Researcher: The target is a cupin domain-containing protein from Actinomycetota: MKFEFVTGAPISEEQALREAAEMGLHAIAYDHQQTEDSEVHFHEFNVNIWLISGEAAFATPDGEIYEAKSGCRLSAPAGWLHQELISPTHRLVLGTNIPASEWTQPIDKTEPGMLRA

The starting nanobody, numbered sequentially along its chain, is: QVQLQESGGGLVQAGGSLRLSCAASGRTFSDLSMGWFRQAPGKEREFVATISDSGVFTYYTDSVKGRFTISRDNAKNTVYLQMNSLKPDDTAVYYCAANASEVRRLTRASDADYWGQGTQVTVSS

The two are predicted to dock like this:
């Protein structure tokens, strides 16, 4: 699995949750507002994101900045480095291969050694 | 295919203001991220400001923050650069740029798919 980011037609929350279920993912829908740029971090799980409404910005390790809007889909493996950038309120579906009840703290991991060598 | 045409350049005294316009044609304007770059004599073209296709995201180079404002009017297929508190160092040819990708922030000249011909801004002391 590698980082992929694609555009598409707007998708309803209900359809995104169905797609996540068909992929065998643990999925939740929620609103998020990024009020400041995050630290560069990664997660212990694979992520799949459906952007339902609003817009969000993020940066990848190569310095590229993406500005996602409704209908965009993202997938990335555990350990993928990224940075959330200041963004207004947006609604998304997050699907993961590990249920949220099993995630370890901190969820946003910043220990760089496992990704540097 | 997109055509971009800048206007509104000219000569202004330091501390003055100008508003640049860029009219776009040939493609749905609301699908384009738009930006302004500038080039002073003997220098590379540098990023000034960008606005996303929806207008939700704007971004500015540090030297113009608080002085310049980018905006867009999708009904008129036009992007604007309001330049206030102008300094002699702002003297350059200003270029309108567009990115057909719709998802990448337009902050580097290599990101631009389309360019205008440029409009001269000269700030006298």
């Amino acid at each position: 699995m590698k980082f992929e980011f694609v555009t598409g037609a707007p998708i309803s929350e209900e359809q995104a949750l169905r797609e996540a279920a068909e992929m065998g993912l643990h999925a939740i829908a929620y609103d998020h507002q990024q009020t400041e740029d995050s630290e560069v971090h990664f997660h212990e799980f694979n992520v799949n994101i459906w952007l339902i409404s609003g817009e969000a910005a993020f940066a990848t390790p190569d310095g590229e900045i993406y500005e996602a809007k409704s209908g965009c889909r993202l997938s990335a493996p555990a350990g993928w480095l990224h940075q959330e950038l200041i963004s207004p309120t947006h609604r998304l579906v997050l699907g993961t291969n590990i249920p949220a009840s099993e995630w370890t703290q901190p969820i946003d991991k910043t220990e760089p050694g496992m990704l540097r060598a | 295919q997109v055509q971009l045409q800048e206007s509104g350049g000219g000569l202004v005294q330091a501390g003055g203001s100008l508003r640049l316009s860029c009219a776009a044609s040939g493609r749905t304007f609301s699908d384009l991220s738009m930006g302004w770059f500038r080039q002073a004599p003997g220098k590379e073209r540098e990023f000034v400001a960008t606005i996303s296709d929806s207008g939700v995201f704007t971004y500015y180079t540090d030297s113009v923050k608080g002085r310049f404002t980018i905006s867009r009017d999708n009904a008129k297929n036009t992007v604007y650069l309001q330049m206030n508190s102008l300094k002699p160092d702002d003297t350059a040819v200003y270029y309108c740029a567009a990115n057909a990708s719709e998802v990448r922030r337009l902050t580097r000249a290599s990101d631009a798919d389309y360019w205008g011909q440029g409009t001269q801004v000269t700030v006298s002391s």

Modeller: All structures here are predicted, and every verdict on binding is computed from their interfaces rather than measured.

Researcher: What does V103T do in the binder's CDR3?

Modeller: It ranks worse than the starting design. Val103 rests against the target's Phe5 and Thr7 and shares a backbone hydrogen bond with Glu67. Threonine is similar in size, but the variant has no reliable placement, perhaps because a hydroxyl suits that nonpolar contact less than a methyl does.

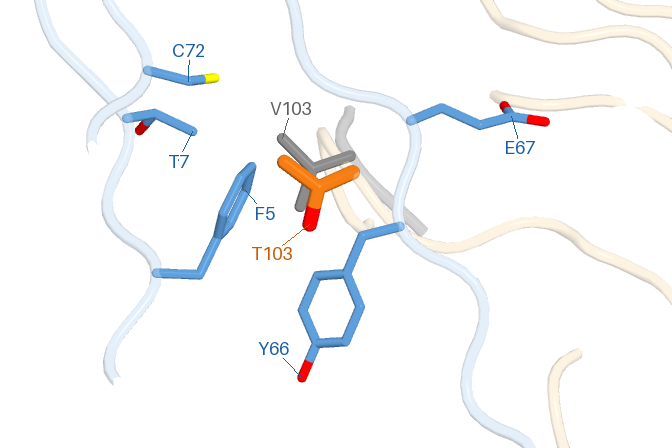
V103T near target Phe5, Thr7 and Glu67, with the old side chain gray, the new one orange and target residues blue. In every panel, a dashed line is a polar contact in that particular model; the discussion ignores those that don't recur across predictions.

Researcher: And S52Q, in CDR2?

Modeller: Predicted binding is far weaker. Ser52 only grazes the target's Glu67, and with glutamine the arrangement of the complex becomes uncertain. There may be too little room for a longer side chain.

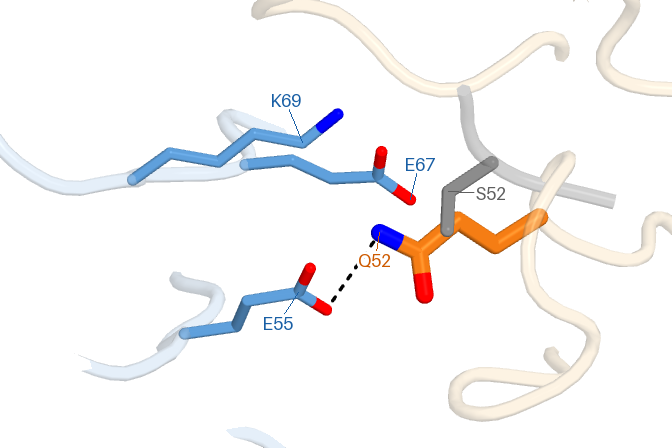
S52Q with target Glu55, Glu67 and Lys69.

Researcher: How does F57W fare in the same loop?

Modeller: It underperforms badly in silico. Phe57 lies across the target's Glu55, Ala56, Ala57, Glu67, Ser87 and Pro88. Tryptophan yields no dependable complex, which suggests its larger ring does not fit this patch.

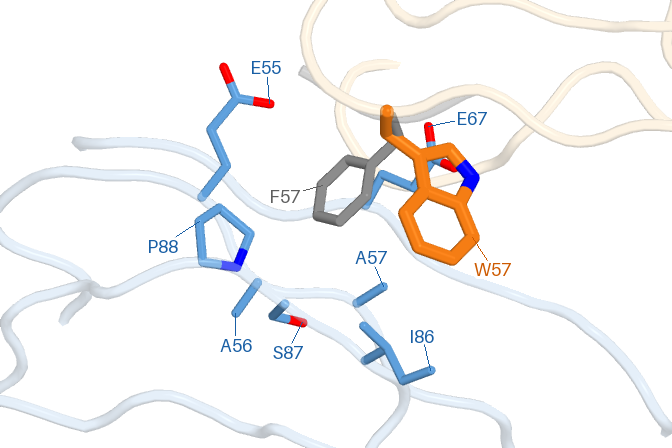
F57W laid onto the earlier design's pose, near target Ala56, Ala57 and Pro88.

Researcher: What about S54H, also in CDR2?

Modeller: Predicted affinity decreases sharply. Ser54 hydrogen-bonds to the target's Glu55, whereas the histidine variant cannot be placed with confidence. A ring probably cannot reproduce the geometry of that small hydroxyl.

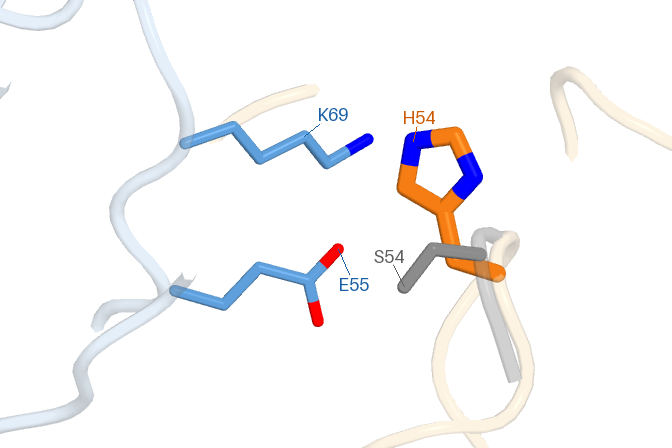
S54H beside target Glu55 and Lys69.

Researcher: What happens with F57D?

Modeller: The modelled interface deteriorates severely, leaving no trustworthy pose. Aspartate removes the ring that covers the target's alanines and Pro88, and would likely bring a negative charge near its Glu55 and Glu67.

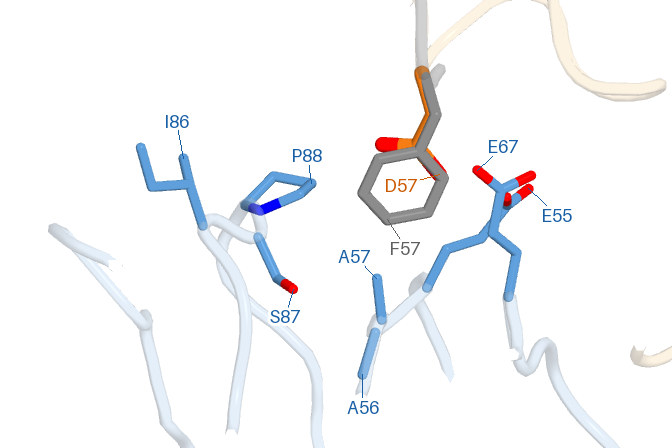
F57D overlaid on the earlier design's pose, with target Glu55, Ala57 and Glu67.

Researcher: How does the charge reversal E102R, in CDR3, compare?

Modeller: It ranks worse than the incumbent. Glu102 just brushes the target's Glu67 and Lys69, and the arginine variant has no clear docking position. Repulsion from Lys69 is conceivable, but such faint contacts do not really explain the result.

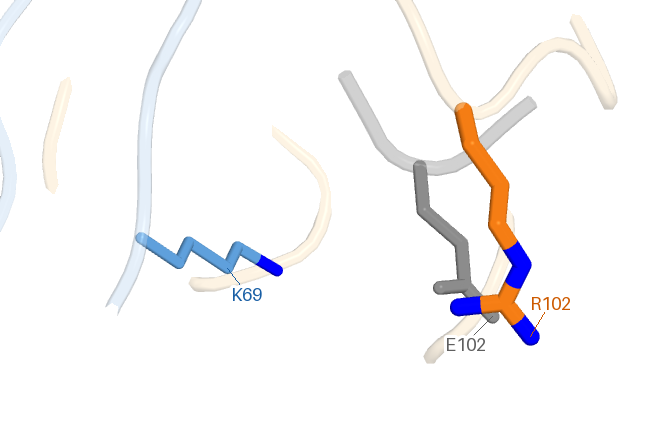
E102R and target Lys69.

Researcher: And R105Y, further along CDR3?

Modeller: Predicted binding is much weaker. Arg105 makes a backbone hydrogen bond with the target's Ile65, lies against Ile65 and Glu67, and forms a salt bridge with Glu67. Tyrosine leaves the pose unresolved, possibly because a rigid ring cannot follow the path of a flexible chain.

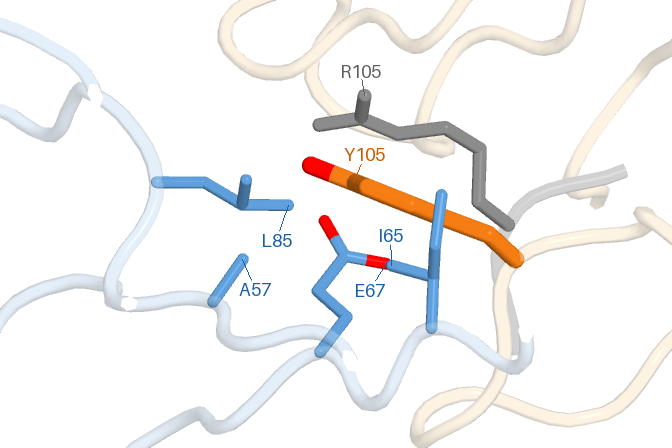
R105Y among target Ala57, Ile65, Glu67 and Leu85.

Researcher: What does F57R give?

Modeller: It ranks far worse, with no convincing complex. Arginine could in principle pair with the target's nearby glutamates, but that apparently cannot replace the broad nonpolar face of Phe57.

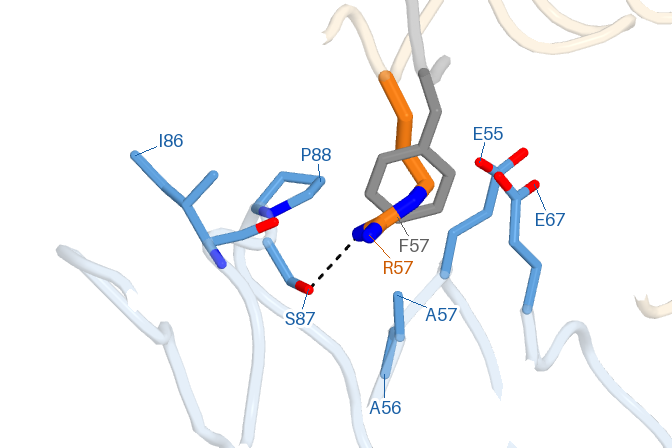
F57R near target Glu55, Glu67 and Pro88.

Researcher: And the uncharged F57N?

Modeller: This also underperforms heavily in silico, and its placement is unreliable. Charge alone therefore seems not to be the issue: a small polar amide probably covers little of the surface that Phe57 does.

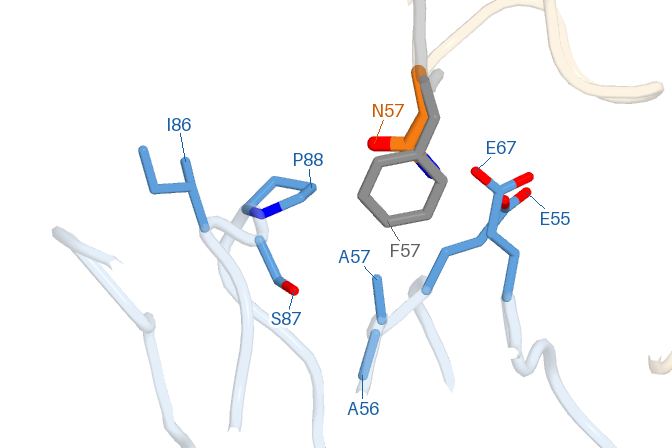
F57N superimposed on the earlier design's pose, by target Ala56, Ser87 and Pro88.

Researcher: What comes of S54K?

Modeller: Predicted affinity decreases steeply. Lysine looks like a natural partner for the target's Glu55, yet no well-defined complex emerges. As with histidine, the side chain may be too large to stand in for serine's short hydrogen bond.

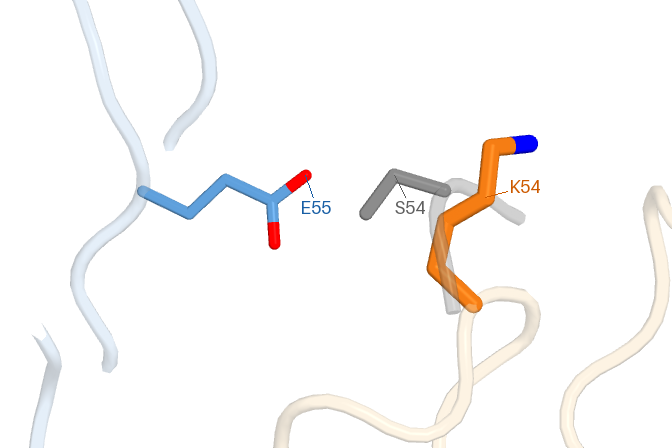
S54K next to target Glu55.

Researcher: How does T107N do in CDR3?

Modeller: It outperforms the starting design in silico and becomes the incumbent. Thr107 has no consistent contact with the target, while Asn107 lightly touches Ile65. Elsewhere, the binder's Glu102 now rests on target Thr7. These small changes may reflect a better-seated loop, though they do not settle the cause.

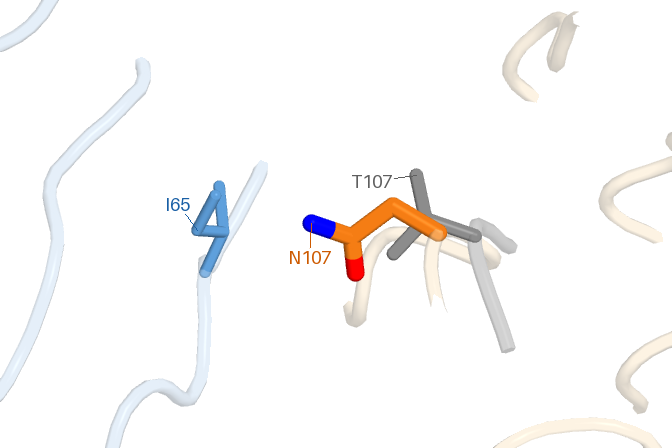
T107N alongside target Ile65.

Researcher: With Asn107 in place, what does R105K do?

Modeller: The modelled interface deteriorates greatly. Lysine keeps the positive charge, but the pose in which Arg105 meets the target's Ile65 and Glu67 is no longer predicted with confidence. Charge by itself appears insufficient here.

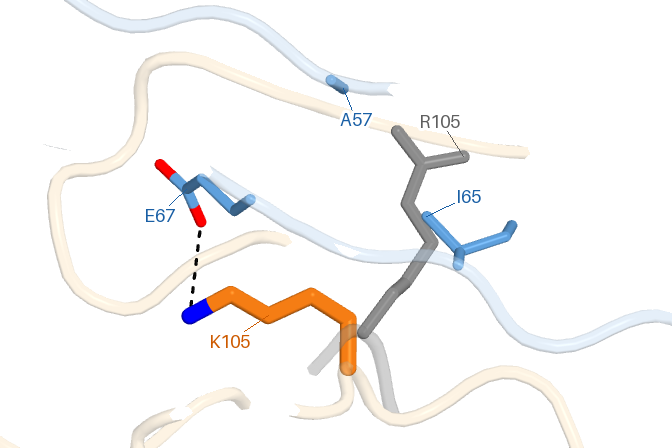
R105K with target Ala57, Ile65 and Glu67.

Researcher: What about S54T?

Modeller: Predicted binding is essentially unchanged, so the incumbent keeps serine. Thr54 preserves the hydrogen bond to the target's Glu55 and adds some packing against it, without evident benefit. Set beside histidine and lysine, this points to a preference for a small hydroxyl-bearing residue.

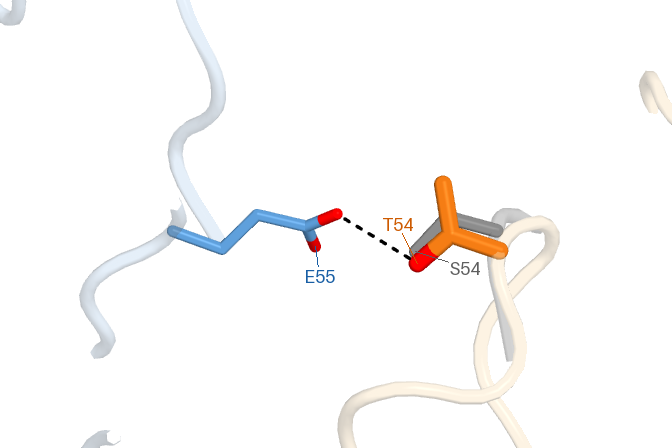
S54T beside target Glu55.

Researcher: And F57M?

Modeller: It ranks far worse, without a credible pose. Methionine is hydrophobic but lacks the flat ring that Phe57 sets against the target. Taken with the other replacements, this suggests the patch needs phenylalanine's size and shape as well as its nonpolar character.

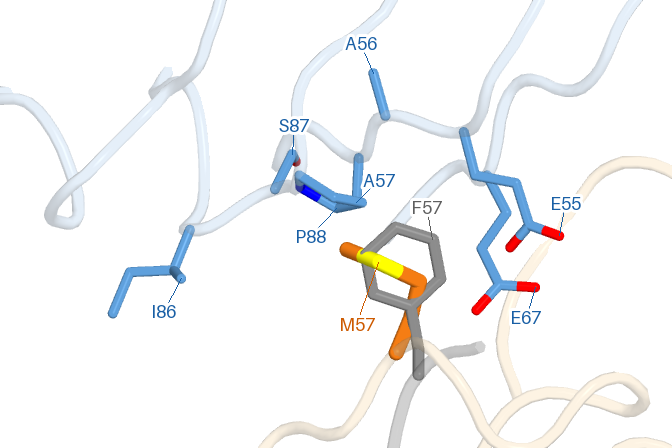
F57M near target Ala56, Ala57, Ser87 and Pro88.

Researcher: How does R105M fare?

Modeller: Predicted affinity increases, and the edit joins T107N in the incumbent. Met105 gives up the salt bridge but keeps the backbone hydrogen bond to target Ile65 and the packing on Ile65 and Glu67. The binder's Tyr59 also gains contact with target Ile65 and Leu85, although its Asp53 now lies near the like-charged Glu67.

Flexible, nonpolar packing may matter more at position 105 than charge. Methionine supplies it, while tyrosine may be too bulky and lysine's compact charge harder to accommodate than arginine's spread-out one.

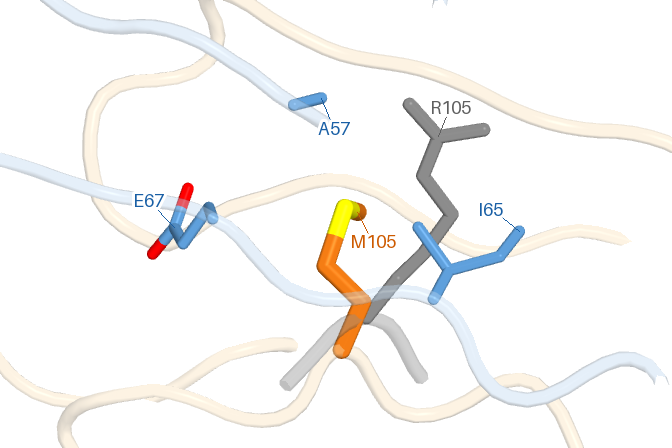
R105M among target Ala57, Ile65 and Glu67.

Researcher: What does D53S do in CDR2?

Modeller: The modelled interface improves greatly, so this edit is kept too. Asp53 forms a salt bridge with the target's Lys69 but sits close to the negative Glu67. Ser53 hydrogen-bonds to both, and also bonds to Glu67 through the backbone. Replacing repulsion with hydrogen bonds probably outweighs the lost salt bridge. The binder's Ser52 now nestles against Glu67, while Phe57 loses its contact there and Glu102 loses a hydrogen bond to target Thr7.

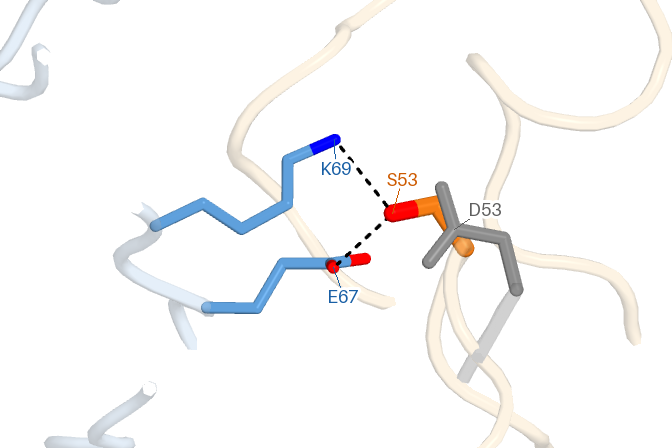
D53S with target Glu67 and Lys69.

Researcher: Which design is best overall?

Modeller: The one carrying T107N, R105M and D53S, which ranks far better than the start and has a confidently predicted interface: QVQLQESGGGLVQAGGSLRLSCAASGRTFSDLSMGWFRQAPGKEREFVATISSSGVFTYYTDSVKGRFTISRDNAKNTVYLQMNSLKPDDTAVYYCAANASEVRMLNRASDADYWGQGTQVTVSS

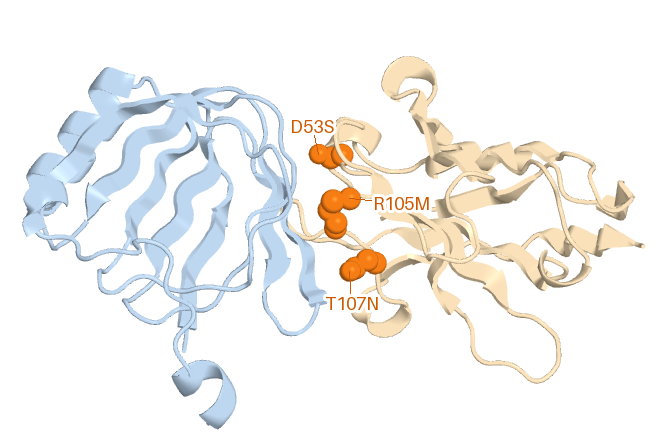
The whole final complex, with the target pale blue, the binder pale orange and side chains that differ from the start as orange spheres.

Researcher: What does this target want from a binder?

Modeller: In CDR2, the predictions favor small side chains facing the target's charged residues: serine at 52, neutral serine at 53 for Glu67 and Lys69, and serine or threonine at 54 for Glu55. They favor phenylalanine at 57 over every alternative tried, flanked by Val56 on target Glu55 and Pro88, and Tyr59 on Ile65 and Leu85.

In CDR3, they favor nonpolar Val103 and Met105, whose backbones bond to the target strand at Glu67 and Ile65 while their side chains cover Phe5 and Ile65. Asn107 packs on Ile65 and hydrogen-bonds to the backbone of target Gly63 in the final model. The binder's Arg104 and Arg108 form salt bridges with Glu64, though no trial tests them.

The predictions argue against bulk at binder positions 52 and 54, aspartate at 53, arginine at 102, threonine at 103, and lysine or tyrosine at 105. Although this surface is rich in glutamates, a snug fit appears to count for more than added positive charge.